A phenylalanine juts from a helix of 50S ribosomal protein L29 from Flavobacteriales, with both polar and hydrophobic neighbours around it. That surface is the target for a 112-residue nanobody.

Target sequence: MAQSLTTKKEEFDFIKGDFAAEDAQEIIRHLFTKKISFHELKSFSAQIQFGKSDQDSLDRIKILKNRMSAIEKEILIAKEQSKTVRLSSKIYIELI

Starting nanobody: EVQLVESGGGLVQAGGSLRLSCVASGIDFDIEGMAWYRQPPGNERDWVATIGILFTMYADSVKGRFTVSRDNAKNTLYLQMNSLEPEDTATYYCWDLFKDIWGQGTLVTVSS

Here is the predicted structure of the unmutated complex.
């Protein structure tokens, strides 16, 4: 008897709101540092265990740092102009 | 552009303590993963401790005796070394994971 196969895609708001520049900065830096730390752990573990870097994790860290820097520059502009920052993000989940 | 400078090494009696510093420049220090390594005389460089953004790790040989920490305002990485043993004698280096940059090293000599 074949097992039932279901495919399911769900969408959840993750960040949605208007923030003062300082609060937007804290949210963005917190989120990106959490993601960077995940890949740091993989890279350090590989270096300790095998004596060589995990290039995929290093590449991911580079991308994340660049994106965080770009977003922080936009938030700084908003702070200099006394403007509010609108942030919006969603998580999509699909079982494959 | 990225530079790491260790200091704080010296001669110390067994059972003593030292605190090493590594001052970093040219990086966004509070998001940088850093490590301490050591090279005993005539031996290869060994991992000592790691500090990431949200975690620390220690080699089994130093757990409970050494503590890695950082002061982001001063762009400085620290290694507090307590209960030092002659086997801890080495040149100690700080290392930046992402940049793959090493400092010049600071010599620690633990005498019996």
């Amino acid at each position: 008897m074949a097992q039932s196969l279901t495919t399911k895609k769900e969408e959840f708001d993750f960040i949605k709101g208007d923030f003062a520049a300082e609060d937007a900065q804290e949210i963005i830096r917190h989120l990106f540092t959490k993601k960077i730390s995940f890949h740091e752990l993989k890279s350090f573990s590989a270096q300790i265990q095998f004596g060589k870097s995990d290039q995929d994790s290093l590449d991911r860290i580079k991308i994340l740092k660049n994106r965080m820097s770009a977003i922080e520059k936009e938030i700084l502009i908003a702070k200099e102009q006394s403007k509010t920052v609108r942030l919006s993000s969603k998580i999509y989940i699909e079982l494959i | 552009e990225v530079q790491l400078v260790e200091s704080g090494g010296g001669l110390v009696q067994a059972g003593g303590s030292l605190r090493l510093s590594c001052v970093a420049s040219g990086i966004d220090f509070d998001i940088e993963g850093m490590a301490w390594y050591r090279q005993p005389p005539g031996n290869e460089r060994d991992w000592v401790a790691t500090i990431g953004i949200l975690f620390t790790m220690y080699a089994d040989s130093v757990k409970g005796r050494f503590t890695v920490s950082r002061d982001n305002a001063k762009n400085t990485l620290y290694l507090q070394m307590n209960s030092l043993e002659p086997e801890d004698t080495a040149t100690y280096y700080c290392w930046d994971l992402f940049k793959d940059i090493w400092g010049q090293g600071t010599l620690v000599t633990v005498s019996s």

Every structure and outcome here is a computed prediction, and none is measured. Numbering runs sequentially along each chain, without an antibody scheme.

The phenylalanine is target Phe44. The nanobody meets the site mainly through CDR1 (around positions 28–35), CDR2 (50–57) and CDR3 (95–98). Each design applies swaps to the parent sequence, meaning the best nanobody so far, and is compared with it.

## Design 1

Ala35Tyr/Leu54Met replaces an alanine against target Phe44 and a leucine against target Lys34 and Ser37. When it comes to this pair, predicted binding gets much worse. The model cannot place the nanobody reliably; tyrosine may be too large for the alanine's space.

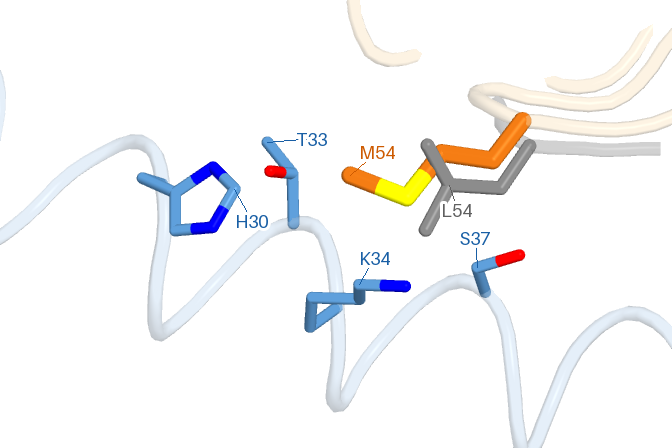
Leu54Met near target His30, Thr33, Lys34 and Ser37, with the old side chain gray, the new one orange and target residues blue. These views use one predicted model apiece and draw its polar contacts as dashes; the description keeps to bonds found in a majority of the models.

## Design 2

In Asp28Ser/Gly52Met/Phe55Gly, the aspartate pairs with target Arg29, the glycine grazes target Glu40, and the phenylalanine lies across target Glu40, Leu41 and Phe44. Per the model, these swaps probably lower affinity sharply. No dependable complex emerges, perhaps because a broad ring disappears while a tight spot gains bulk.

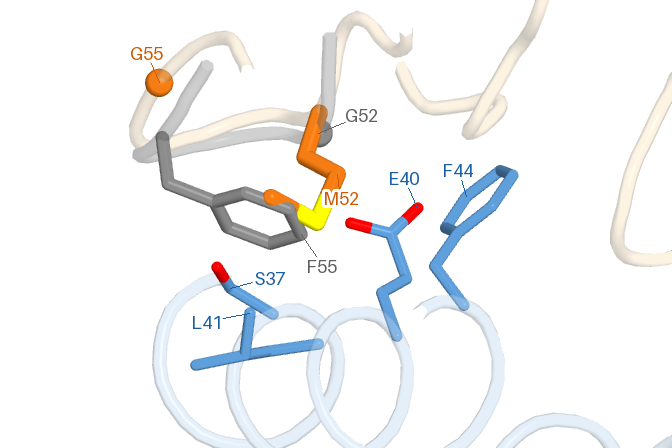
Gly52Met and Phe55Gly near target Ser37, Glu40, Leu41 and Phe44.

## Design 3

Asp28Tyr/Ile53Leu/Leu97Ile changes the partner of target Arg29, an isoleucine against target Thr33, Ile36 and Glu40, and a leucine against target Ser43, Phe44 and Leu58. The mutant looks like a big step backward in the prediction. Its placement is uncertain, leaving no contacts to identify a culprit.

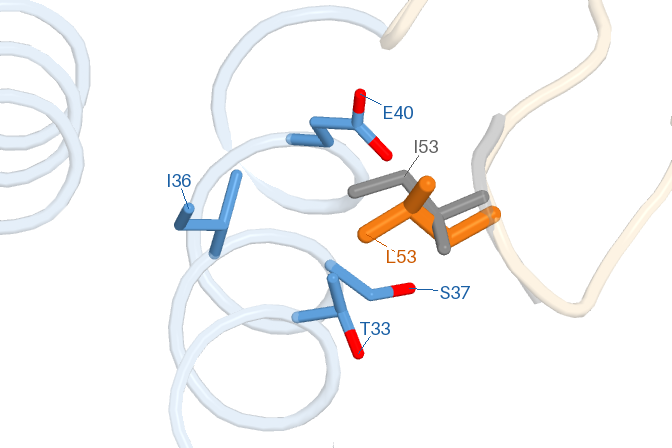
Ile53Leu, overlaid on the parent's pose, near target Thr33, Ile36, Ser37 and Glu40.

## Design 4

Met34Trp/Thr50His/Trp95Thr surrounds target Phe44: the methionine brushes it, the threonine rests on it, and the tryptophan covers it and target Gln47. With these swaps, the modelled interaction is badly undermined. No clear binding geometry results, plausibly because the cradle around the ring is reshaped.

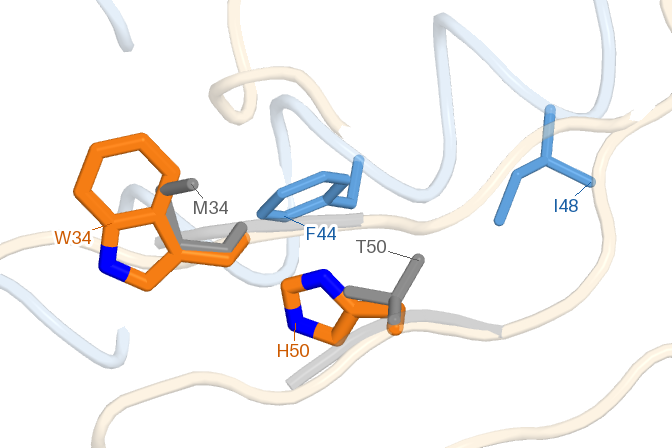
Thr50His and Met34Trp, overlaid on the parent's pose, near target Phe44 and Ile48.

## Design 5

Leu54Thr/Trp95Asn/Phe98Gln replaces hydrophobic residues touching, respectively, target Lys34 and Ser37, Phe44 and Gln47, and Ile61, Lys62 and Lys65. Here, predicted binding gets worse.

Thr54 hydrogen-bonds to target Ser37, and Gln98 bonds to target Glu40 while touching Ile61, but Asn95 finds no lasting partner. The new bonds probably do not repay the lost aromatic surface.

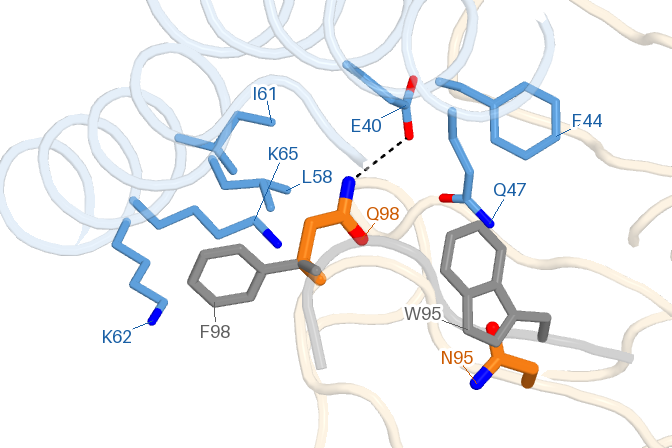
Phe98Gln and Trp95Asn near target Glu40, Phe44, Gln47, Ile61, Lys62 and Lys65.

## Design 6

Gly33Leu/Ile53Tyr/Leu97Tyr alters two residues whose backbones bond to target Glu40, plus the leucine beside target Phe44 and Leu58. The model suggests a steep drop in affinity. It settles on no trustworthy arrangement, and the added bulk may crowd the helix.

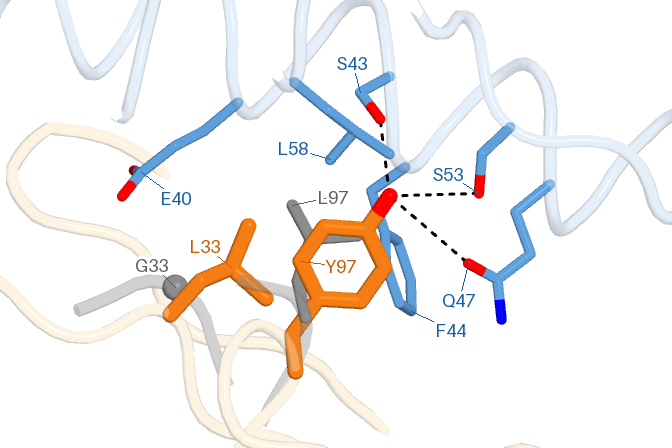
Leu97Tyr and Gly33Leu near target Glu40, Ser43, Phe44 and Leu58.

## Design 7

In Ile53Ala/Met57Leu/Phe98Leu, the isoleucine meets target Thr33, Ile36 and Glu40, the methionine target Leu41, and the phenylalanine target Ile61, Lys62 and Lys65. This mutant looks like an improvement in the prediction and becomes the parent sequence.

Ala53 keeps the backbone bond to target Glu40 and touches Ser37. Leu57 only skims target Leu41 and Ile48, while Leu98 reaches target Leu58, Ile61 and Lys62. Smaller side chains may seat the loops better, though no swap can be credited alone.

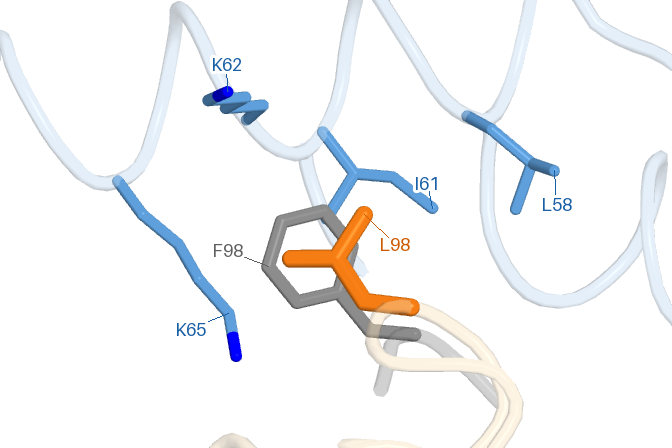
Phe98Leu near target Leu58, Ile61, Lys62 and Lys65.

## Design 8

Thr50Asn/Leu54Val/Trp95Lys changes two residues against target Phe44 and the leucine now along target Thr33, Lys34 and Ser37. Due to these swaps, the predicted interaction is severely weakened. The docking is unreliable; an amide and a charge are probably poor neighbours for the target's ring.

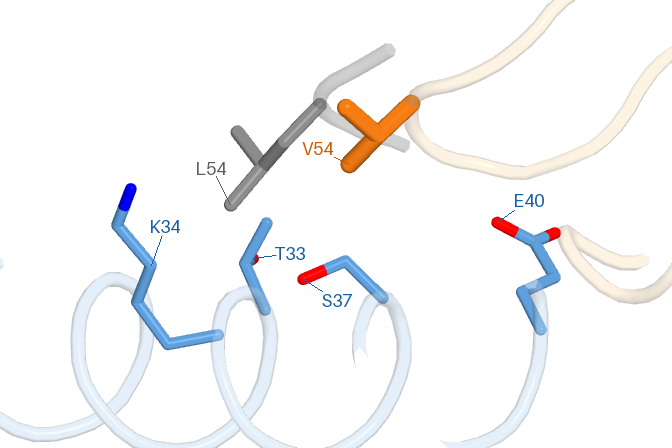
Leu54Val near target Thr33, Lys34, Ser37 and Glu40.

## Design 9

Thr50Ala/Leu54Asp revisits the threonine on target Phe44 and the leucine along target Thr33, Lys34 and Ser37. With this pair, predicted binding gets better, and both swaps enter the parent sequence.

Ala50 still touches target Phe44. Asp54 keeps contact with target Thr33, forms a salt bridge with Lys34 and hydrogen-bonds to Ser37. A carboxylate seems well matched to this polar patch, although the alanine may contribute too.

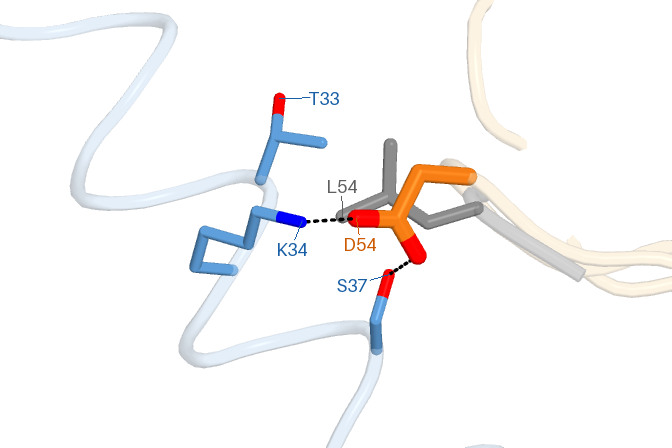
Leu54Asp near target Thr33, Lys34 and Ser37.

## Design 10

Leu57His/Leu97Ile replaces one leucine on target Leu41 and another spanning target Glu40, Ser43, Phe44 and Leu58. Per the model, affinity probably falls a long way.

His57 has no persistent contact, Ile97 retains only target Phe44, and the binder's Phe55 loses that ring. Isoleucine branches nearer the backbone, which may deny it leucine's reach.

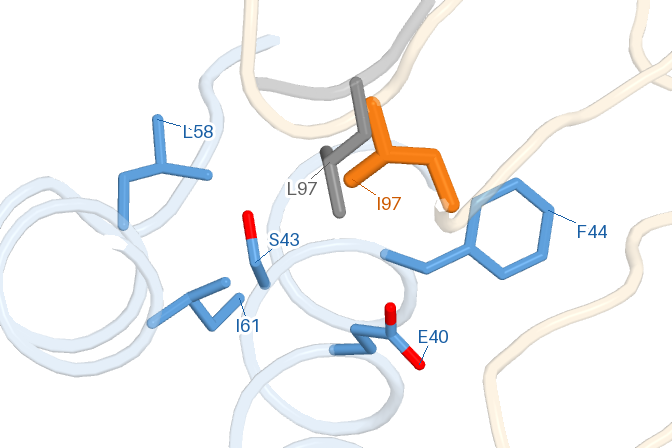
Leu97Ile near target Glu40, Ser43, Phe44, Leu58 and Ile61.

## Design 11

In Gly33Leu/Phe55Tyr, the glycine's backbone bonds to target Glu40, and the phenylalanine covers target Ser37, Glu40, Leu41 and Phe44. The modelled mutant looks like a step backward.

Leu33 keeps the bond and leans on target Glu40 and Phe44. Tyr55 also bonds to target Glu40, but it and the binder's Leu97 both lose target Phe44. The extra bulk may displace better packing.

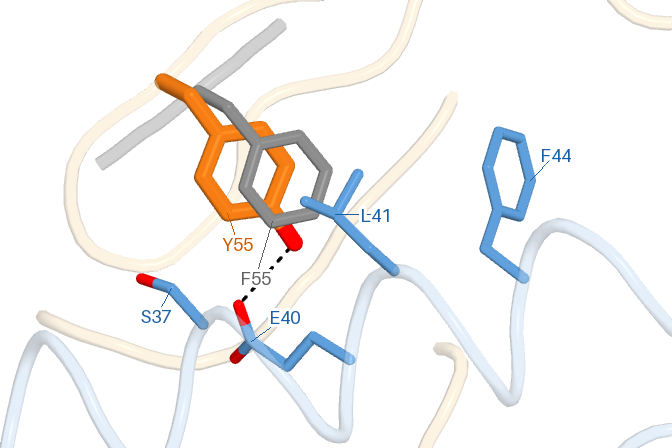
Phe55Tyr near target Ser37, Glu40, Leu41 and Phe44.

## Design 12

Asp30Glu/Ile51Trp/Phe55Arg changes an aspartate paired with target Arg29, an isoleucine grazing target Phe44, and the phenylalanine spanning target Ser37 to Phe44. As a result, the computed interaction is strongly undermined.

Glu30 keeps the salt bridge and Trp51 remains marginal, but Arg55 holds only target Leu41. A flexible, charged chain probably cannot replace the flat ring.

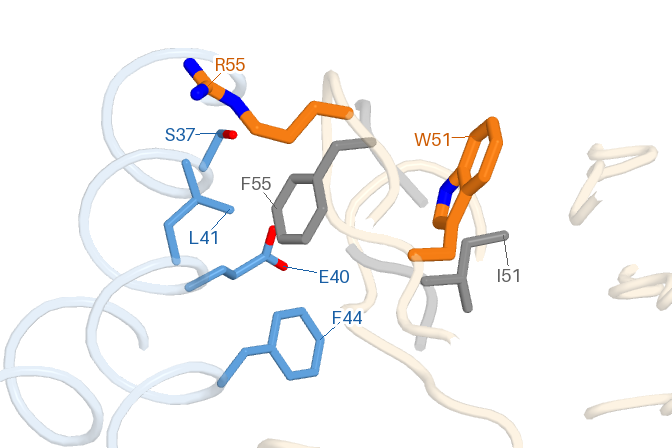
Phe55Arg and Ile51Trp near target Ser37, Glu40, Leu41 and Phe44.

## Design 13

In Ile31Phe/Gly52Ala/Asp54Tyr, the isoleucine touches target Lys65 and Met68, the glycine skims target Glu40 and Phe44, and the aspartate engages target Thr33, Lys34 and Ser37. For this set, predicted binding gets far worse.

Phe31 hardly reaches target Lys65. Tyr54 bonds to target His30 and Thr33 but forfeits the salt bridge. Ala52 presses on target Glu40, which loses its bond to the binder's Ala53 backbone, suggesting that even a methyl group intrudes.

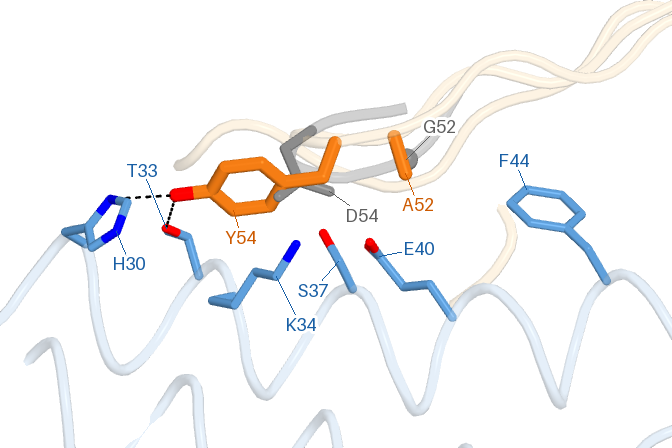
Asp54Tyr and Gly52Ala near target His30, Thr33, Lys34, Ser37 and Glu40.

## Design 14

Ile51Leu/Gly52Asn alters two residues lightly touching target Phe44, the glycine also brushing target Glu40. According to the model, affinity probably drops heavily.

Leu51 stays peripheral. Asn52 hydrogen-bonds to target Ser37 and Glu40, yet the binder's Ala53 again loses its backbone bond. A side chain at 52 seems to disturb the loop even when it finds partners.

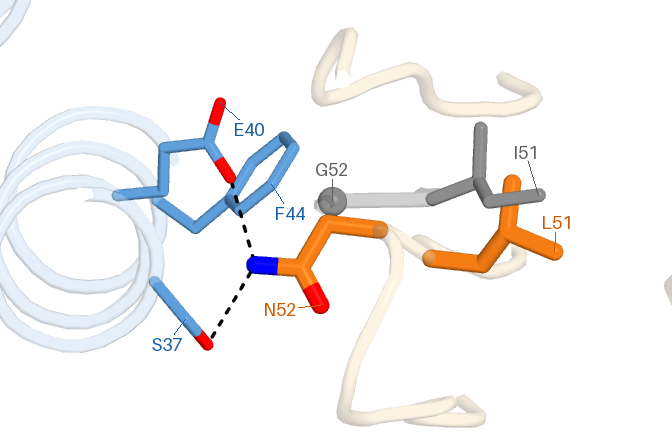
Gly52Asn and Ile51Leu near target Ser37, Glu40 and Phe44.

## Design 15

In Phe29Ala/Glu32Asp/Gly33Ser, the phenylalanine has no regular target contact, the glutamate pairs with target Lys65, and the glycine's backbone bonds to target Glu40. The mutant looks like a predicted improvement and becomes the parent sequence.

Ala29 stays clear of the target, Asp32 keeps the salt bridge, and Ser33 both bonds to and rests against target Glu40. The binder's Asp30 trades target Arg29 for Lys65, while its Ile31 loses target Met68. Serine may fit where leucine is too large, but the swaps are not tested separately.

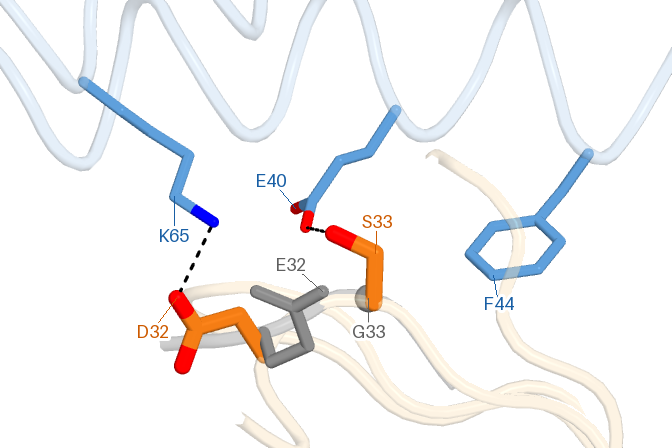
Gly33Ser and Glu32Asp near target Glu40, Phe44 and Lys65.

## Design 16

Asp30Glu/Leu57Phe/Leu97Val changes a partner of target Lys65, the leucine on target Leu41, and the leucine against target Ser43, Phe44 and Leu58. Due to these swaps, the modelled interaction is greatly weakened.

Glu30 loses its partner, Phe57 shifts to target Ile48, and Val97 keeps only target Phe44. The binder's Trp95 and Leu98 also lose contacts, so the shorter valine may loosen CDR3.

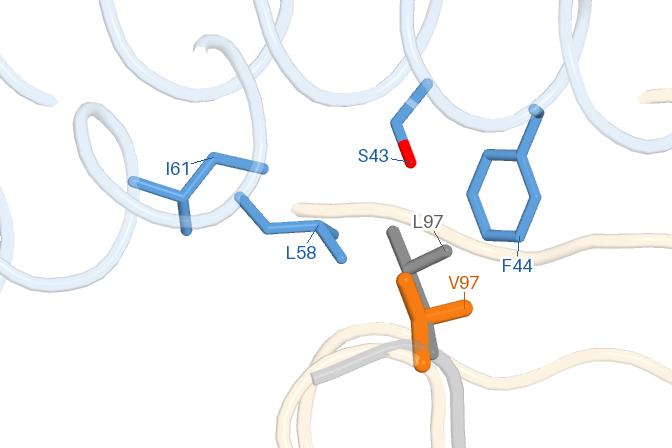
Leu97Val near target Ser43, Phe44, Leu58 and Ile61.

## Design 17

Asp32Leu/Gly52Leu/Phe55Trp replaces the other partner of target Lys65, the glycine beside target Glu40, and the ring spanning target Ser37 to Phe44. When it comes to this trio, predicted binding gets much worse.

Leu32 cannot form the salt bridge, Leu52 pushes against target Glu40, and Trp55 keeps only target Ser37 and Leu41. Lost charge pairing and a crowded CDR2 are both plausible causes.

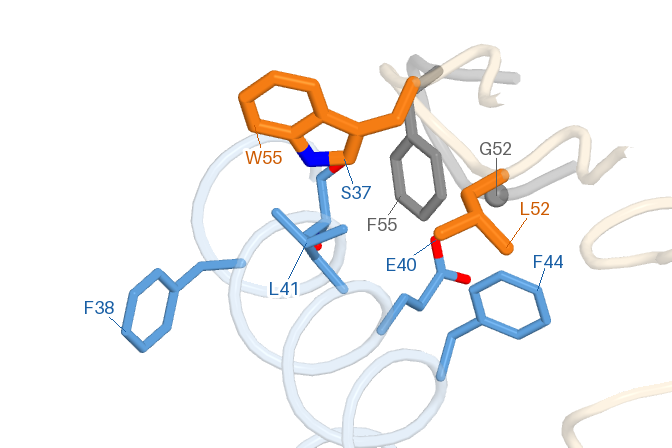
Phe55Trp and Gly52Leu near target Ser37, Glu40, Leu41 and Phe44.

## Design 18

In Gly52Ser/Ala53Gly/Leu98Pro, the glycine grazes target Glu40, the alanine's backbone bonds to it, and the leucine meets target Leu58, Ile61 and Lys62. Per the model, these swaps probably cost a great deal of affinity. The complex is poorly defined, perhaps because moving a glycine and adding a proline distorts both loops.

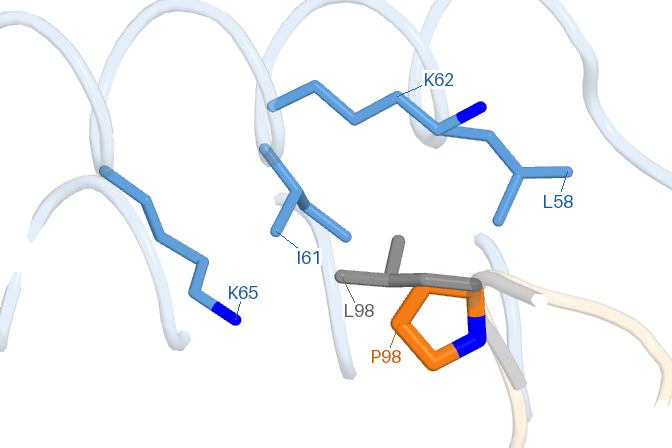
Leu98Pro, overlaid on the parent's pose, near target Leu58, Ile61, Lys62 and Lys65.

## Design 19

Gly52Leu/Leu57Ile/Leu97Phe changes the glycine near target Glu40, the leucine on target Leu41, and the leucine against target Ser43, Phe44 and Leu58. The predicted result looks like a long step backward.

Leu52 meets target Glu40 and Leu41, Ile57 moves to target Phe44, and Phe97 touches that ring and Glu40. The binder's Phe55 loses both of the latter, so the larger residues probably displace established contacts.

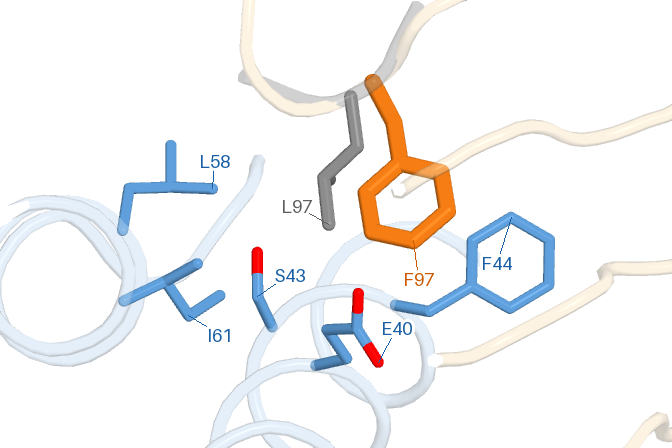
Leu97Phe near target Glu40, Ser43, Phe44, Leu58 and Ile61.

## What the target wants

The best nanobody is design 15, which carries the swaps of designs 7, 9 and 15. It has a confidently modelled interface and is predicted to bind far better than the start.

Final sequence: EVQLVESGGGLVQAGGSLRLSCVASGIDADIDSMAWYRQPPGNERDWVAAIGADFTLYADSVKGRFTVSRDNAKNTLYLQMNSLEPEDTATYYCWDLLKDIWGQGTLVTVSS

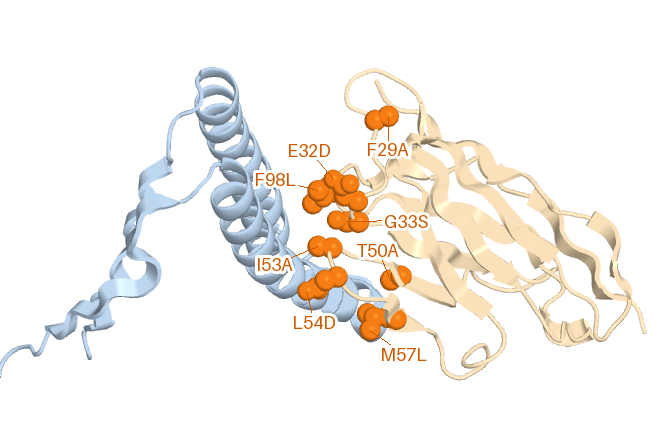
The final complex, with the target pale blue, the binder pale orange and side chains that differ from the start as orange spheres.

The predictions favor a hydrophobic cradle for target Phe44, built from the binder's Phe55, Trp95, Leu97 and a small Ala50. Around it, binder Leu57 meets target Leu41, framework Trp47 meets target Ile48, and Leu98 covers target Leu58, Ile61 and Lys62.

At the polar edges they favor short acidic side chains: binder Asp54 for target Lys34 and Ser37, and binder Asp30 and Asp32 for target Lys65. Target Glu40 is best served by small binder residues, with Ser33 and the Ala53 backbone bonding to it and Gly52 leaving room.

They argue against any side chain tried at binder position 52, bulk at 33, and replacing Phe55, Trp95 or Leu97, even with close relatives. Extra hydrogen bonds do not appear to compensate for disturbed packing. Because every design combines swaps, these single-position preferences remain inferences.